# Substitutions in a nanobody modelled against the transposase RayT

The target is the REP element-mobilizing transposase RayT from Algoriphagus, or possibly one domain of it: MPQSLAKVYLHIVFSTKNRISIIQDEVRPLAQAYFVQVGANLGSFTEEIFMMPDHIHWLCTLPRTITIADLVKNVKISSSIKYKELIHRDFEWQKGYGAFSVSQSKLETVKSISKTSWRIIKN

The starting nanobody, numbered sequentially along its chain, is: QVQLVESGGGSVQAGGSLRLSCAASGRTSSIDFVAWFRQAPGKERENVAVILSKSGQPYYAESVKGRFTISRDNAKNTVYLQMNSLKPEDTAVYYCAAIVNLDGSPYFRNFIMYWGQGTQVTVSS

All structures and changes in binding described here come from computation, not measurement.

## Step 1. D32N

The binder's Asp32, in CDR1, has no steady contact with the target. D32N seems to diminish predicted affinity sharply, and no reliable binding pose emerges. The contacts do not explain why removing this charge matters.

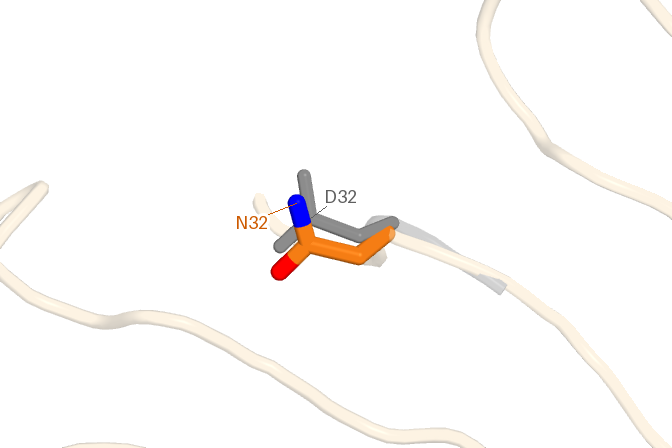
D32N on the earlier pose, with the old side chain gray, the new one orange and no target residue (otherwise blue) near enough to draw. Only one of the repeated predictions is pictured each time, with dashes for its possible hydrogen bonds; the discussion ignores those that don't recur across predictions.

## Step 2. V50Y and P106M

The binder's Val50 (CDR2) rests against target Pro29, Leu30 and Ala33, while its Pro106 (CDR3) makes a backbone hydrogen bond to target Asn41. The binder bearing V50Y and P106M is predicted to engage the target far less tightly than the baseline, the best design so far. Its placement is uncertain. Tyrosine may crowd the valine's site, though P106M could contribute.

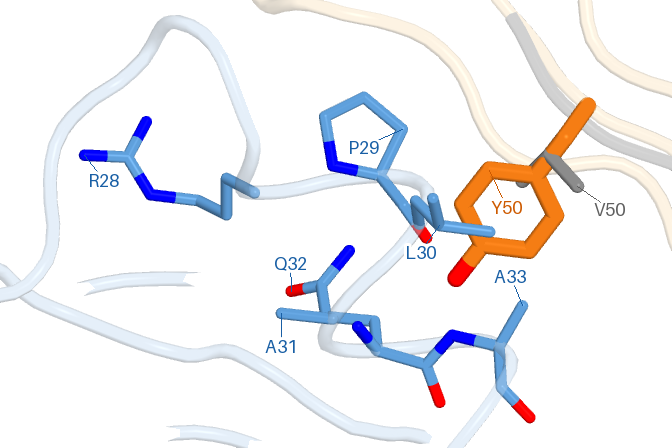
V50Y, overlaid on the earlier pose, beside target residues Arg28 to Ala33.

## Step 3. V50R, Y59F, F108W and F111D

Besides Val50, this step replaces Tyr59 (CDR2), which covers target Pro29, Gln32, Ala33, Val36 and Ile49. In CDR3, Phe108 meets target Tyr34 and Gln37, and Phe111 meets target Tyr34 and Lys82. By the model's reckoning, the variant is a much weaker binder, with no dependable pose. Burying arginine against a nonpolar patch is one plausible cause.

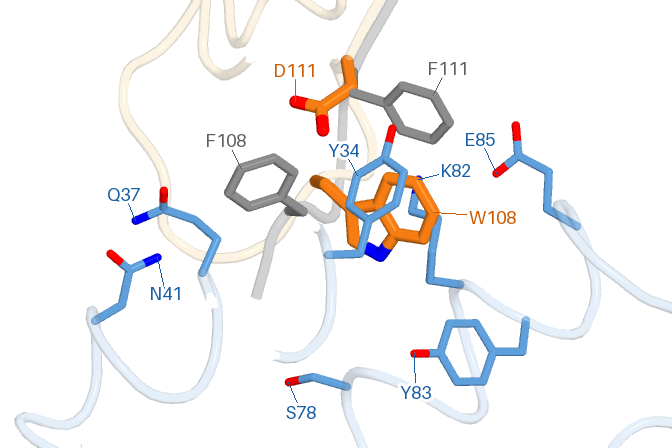
F108W and F111D, superposed on the earlier pose, near target Tyr34, Gln37 and Lys82.

## Step 4. F33I and P106N

The binder's Phe33 (CDR1) contacts target Leu30, Ala33, Tyr34 and Gln37, and Pro106 bonds to target Asn41. Put simply, F33I and P106N make the modelled binder stick more tightly, and both enter the baseline.

Ile33 keeps those contacts except Leu30, which the binder's framework Phe37 now reaches. Asn106 only grazes target Val38 and Asn41. The binder's Asp32 gains target Gln37, and its Tyr107 trades packing on target Ser78 for a backbone hydrogen bond. A smaller side chain and a freer loop may improve the fit, but their effects cannot be separated.

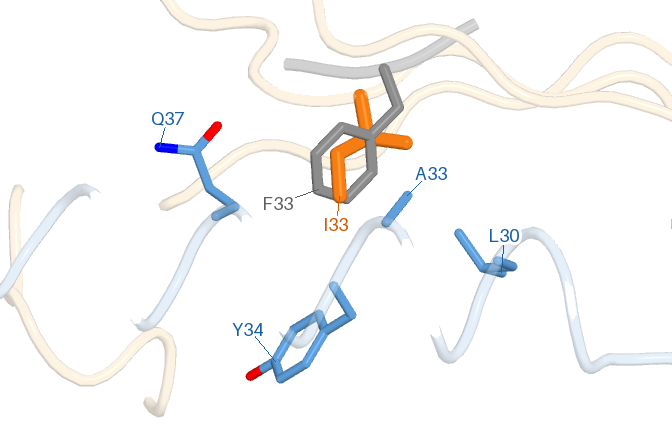
F33I with target Leu30, Ala33, Tyr34 and Gln37.

## Step 5. S29D, I33F, Y107S and F108Y

The binder's Ser29 (CDR1) has no lasting contact, Ile33 touches target Ala33, Tyr34 and Gln37, and Tyr107 meets target Asn74 and Ser78. Phe108 lies against target Tyr34, Gln37 and Val38. Together the substitutions seem to lower computed affinity greatly, leaving the pose unresolved. Losing the Tyr107 ring may contribute, but no single cause stands out.

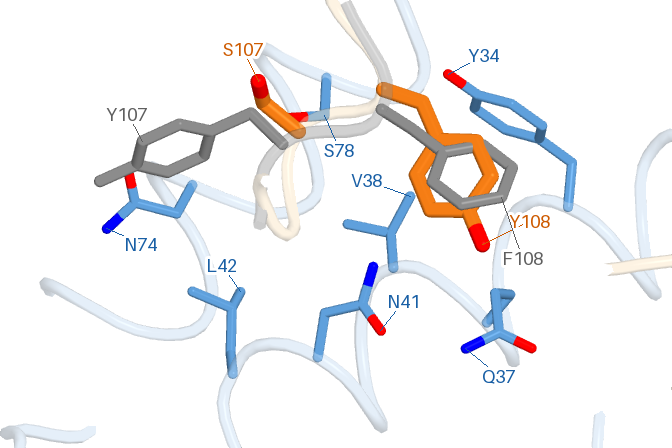
F108Y and Y107S on the earlier pose, near target Tyr34, Val38, Asn74 and Ser78.

## Step 6. Y59I and F108H

The binder's Tyr59 spans the target patch around Ala33 and Val36, and Phe108 adds a backbone hydrogen bond to its packing against target Tyr34. With Y59I and F108H, the binder is expected to engage far less tightly than the baseline. No credible pose appears, perhaps because isoleucine cannot cover the surface that a flat ring does.

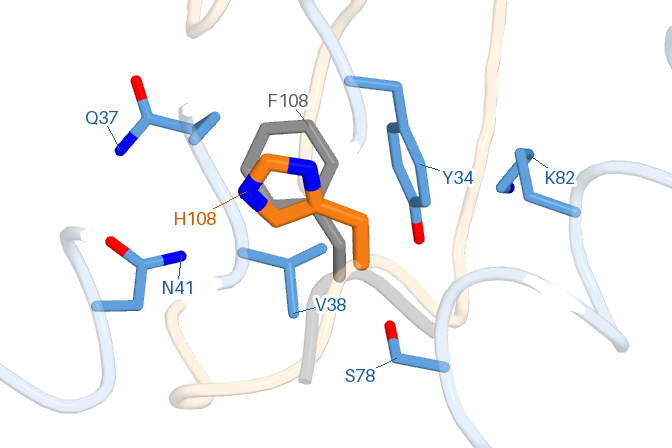
F108H with target Tyr34, Gln37, Val38 and Asn41.

## Step 7. L52Y and I99Y

The binder's Leu52 (CDR2) sits on target Ala33 and Val36, and its Ile99 (CDR3) on target Leu30. The model rates the double variant a far weaker binder and cannot place it reliably. Either tyrosine may be too bulky for these close aliphatic contacts.

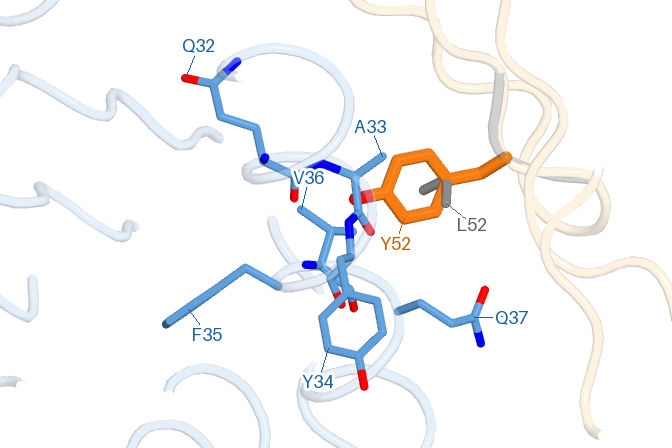
L52Y, overlaid on the earlier pose, beside target residues Gln32 to Gln37.

## Step 8. F111E

The binder's Phe111 now leans only on target Lys82. F111E makes the binder stick more tightly in the prediction and is carried forward. Glu111 lies against target Tyr34 and hydrogen-bonds to it, although the bond from the binder's Tyr107 to target Ser78 disappears. A carboxylate probably suits this site, where a tyrosine hydroxyl and a positive lysine are both close.

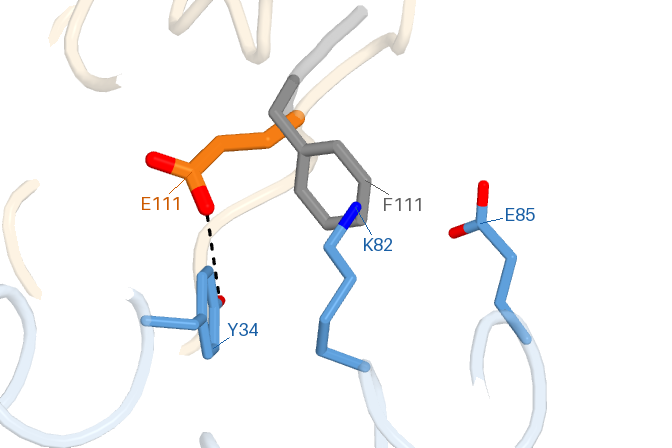
F111E with target Tyr34, Lys82 and Glu85.

## Step 9. A35R, Y59S, Y107I and F108L

The binder's Ala35 (CDR1), Tyr107 and Phe108 only brush target Leu30, Asn74 and Ser78, respectively, whereas Tyr59 covers target Pro29, Ala33, Val36 and Ile49. This set seems to diminish modelled affinity severely, and no settled pose remains. Serine would expose the patch under the ring, and arginine may fit poorly beside target Leu30.

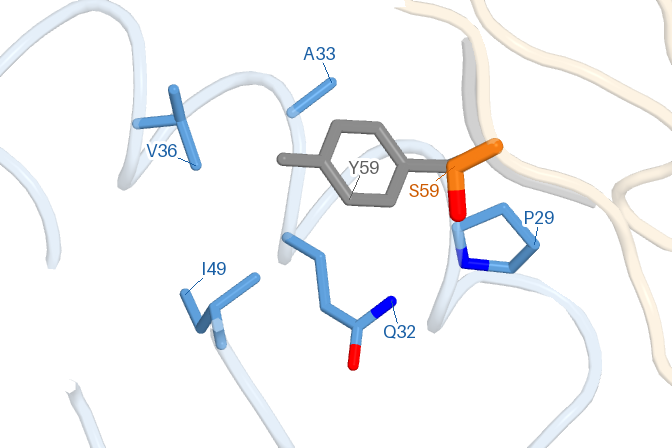
Y59S, superposed on the earlier pose, near target Pro29, Ala33, Val36 and Ile49.

## Step 10. I33L, Y59K, F108Y and E111Y

The binder's Ile33 contacts target Ala33 and Tyr34, and Glu111 bonds to that tyrosine. Tyr59 and Phe108 sit as in step 9. The binder bearing these substitutions is predicted to engage much less tightly, without a trustworthy pose. Removing the carboxylate and putting lysine on a largely nonpolar patch could both be costly.

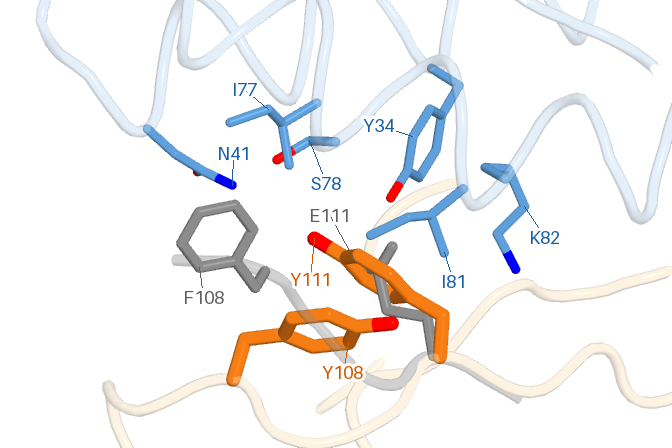
F108Y and E111Y on the earlier pose, near target Tyr34, Ser78, Ile81 and Lys82.

## Step 11. Q57R, Y59F, Y107H and F108D

The binder's Gln57 (CDR2) has no steady partner, Tyr59 covers its usual patch, and Tyr107 and Phe108 scarcely reach the target. By the model's reckoning, this variant is a stronger binder, and it becomes the baseline.

The pose shifts. Arg57 hydrogen-bonds to the backbone of target Thr46 and Glu47, while Phe59 covers target Pro29, Gln32, Ala33 and Val36. His107 has no stable contact, Asp108 grazes target Ile81, and the binder's Ile33 leaves target Ala33. Arginine's long reach and hydrogen-bond donors may explain the gain, though its role is not isolated. Y59F is evidently tolerated here, so other substitutions probably drove the loss in step 3.

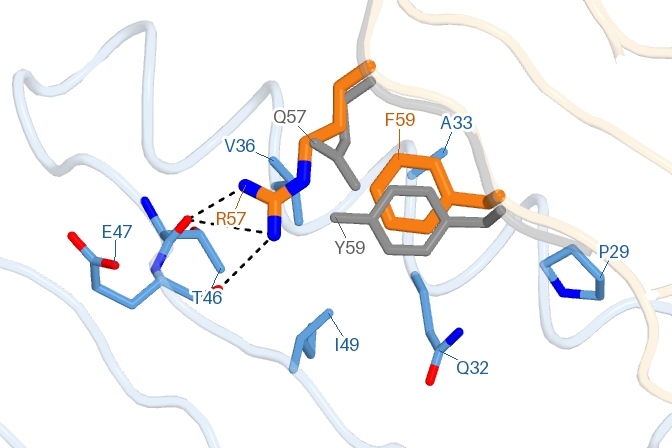
Y59F and Q57R with target Pro29, Gln32, Ala33, Val36, Thr46 and Glu47.

## Step 12. V50T and S105G

The binder's Val50 still touches target Pro29, Leu30 and Ala33, while Ser105 (CDR3) has no regular contact. The pair makes the modelled binder stick far less tightly. Thr50 loses target Pro29, Gly105 finds no partner, and the binder's Ile99 gains target Leu30. Threonine matches valine in shape, so its polarity may be the problem, although glycine could also loosen the loop.

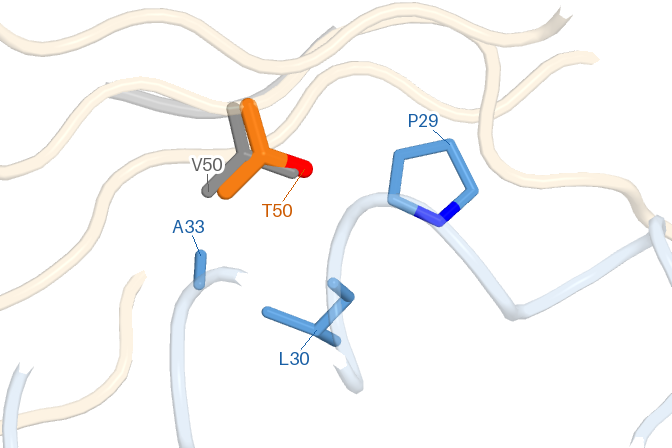
V50T with target Pro29, Leu30 and Ala33.

## Step 13. I33V, F59N, E111F and M113F

The binder's Ile33 and Glu111 both meet target Tyr34, and Glu111 now also forms a salt bridge with target Lys82. Phe59 covers its patch, and Met113 (CDR3) brushes target Leu30. The substitutions seem to cut predicted affinity steeply, and the pose becomes uncertain. Losing the ring at 59 and the charge at 111 are both plausible causes.

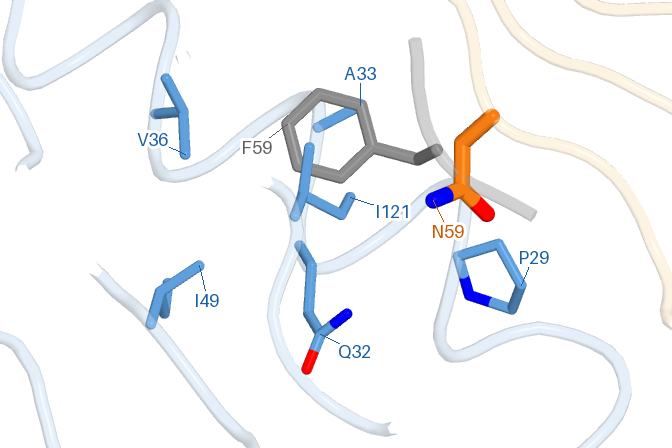
F59N with target Pro29, Gln32, Ala33, Val36 and Ile49.

## Step 14. I33Y, V50Q, L52A and F59G

The binder's Ile33 contacts target Tyr34, while Val50, Leu52 and Phe59 converge on target Ala33 and its neighbors. The variant is expected to engage far less tightly than the baseline and has no convincing pose. The three CDR2 substitutions probably strip away too much hydrophobic surface.

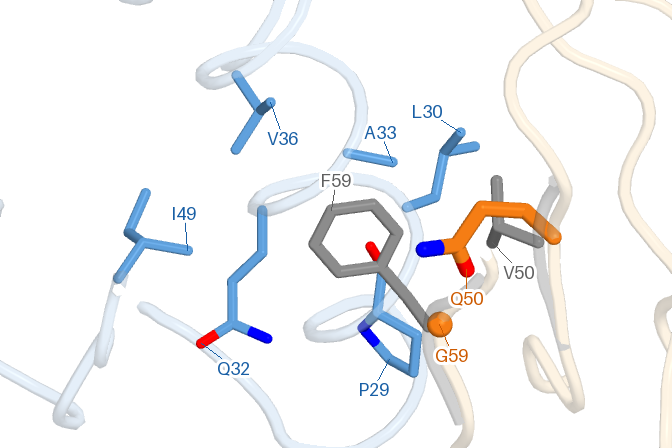
F59G and V50Q, overlaid on the earlier pose, near target Pro29, Leu30, Ala33 and Val36.

## Step 15. F59W, I99N, G104A and E111K

Phe59 and Glu111 sit as in step 13. The binder's Ile99 grazes target Leu30, Tyr34 and Lys82, and its Gly104 (CDR3) makes a backbone hydrogen bond to target Ser78. The model judges this variant a much weaker binder and finds no secure placement. Lys111 may repel target Lys82, and tryptophan may be oversized, but neither is tested alone.

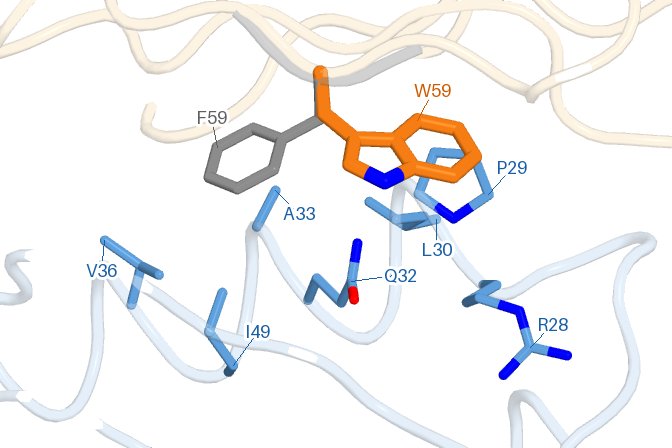
F59W, superposed on the earlier pose, near target Pro29, Gln32, Ala33 and Val36.

## Step 16. L102W

The binder's Leu102 (CDR3) rests on target Tyr34 and Gln37. L102W makes the binder stick less tightly in the prediction and is not kept. Trp102 retains both partners, but other contacts rearrange. The binder's Ile33 and Ile99 gain target Leu30 as its Phe37 and Asn47 lose packing there, while Arg57 gains packing on target Thr46 and Leu52 loses target Val36. The larger ring may nudge the binder out of its closer fit.

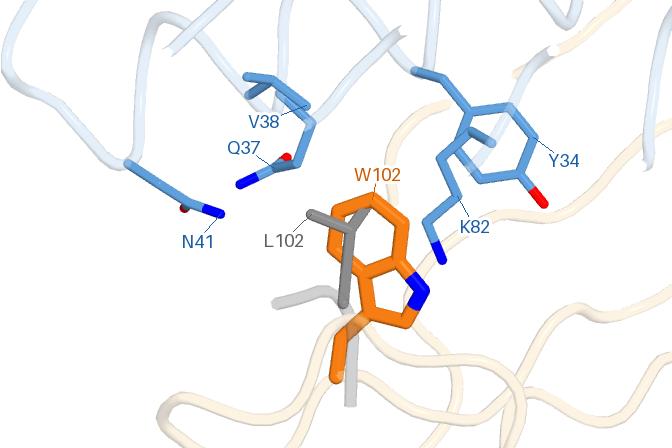
L102W with target Tyr34, Gln37, Val38, Asn41 and Lys82.

## What the target wants from a binder

The best design comes from step 11 and is predicted to bind far better than the start, with a confidently modelled interface. It carries F33I, Q57R, Y59F, P106N, Y107H, F108D and F111E.

Its sequence is: QVQLVESGGGSVQAGGSLRLSCAASGRTSSIDIVAWFRQAPGKERENVAVILSKSGRPFYAESVKGRFTISRDNAKNTVYLQMNSLKPEDTAVYYCAAIVNLDGSNHDRNEIMYWGQGTQVTVSS

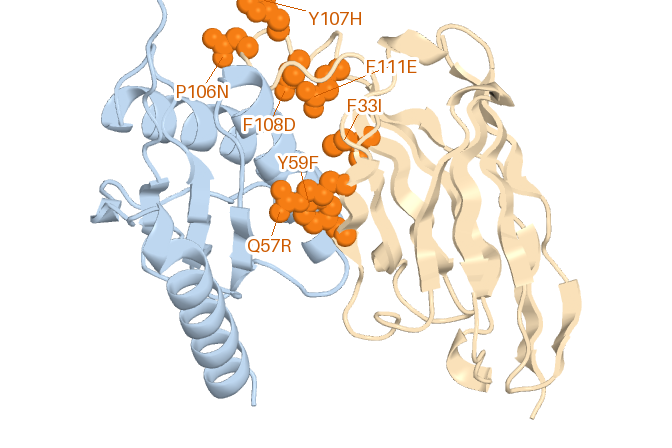
The final complex, with the target pale blue, the binder pale orange and side chains that differ from the start as orange spheres.

The predictions favor hydrophobic cover for the target's helical face from Pro29 to Gln37. On the binder, this means compact aliphatic residues at Ile33, Val50, Leu52 and Leu102, framework Phe37 against target Leu30, and a phenylalanine or tyrosine ring at 59.

Polar contacts surround this core. The binder's Asn47 bonds to the backbone of target Glu26 and Leu30, Arg57 to that of target Thr46 and Glu47, and Gly104 to target Ser78. The best-isolated gain is glutamate at binder position 111, which in the final design pairs with target Tyr34 and Lys82.

The predictions disfavor tryptophan at binder position 102 and asparagine at 32. They also argue against polar or bulky residues at 50, loss or enlargement of the ring at 59, and positive charge at 111, although that evidence comes from combined substitutions.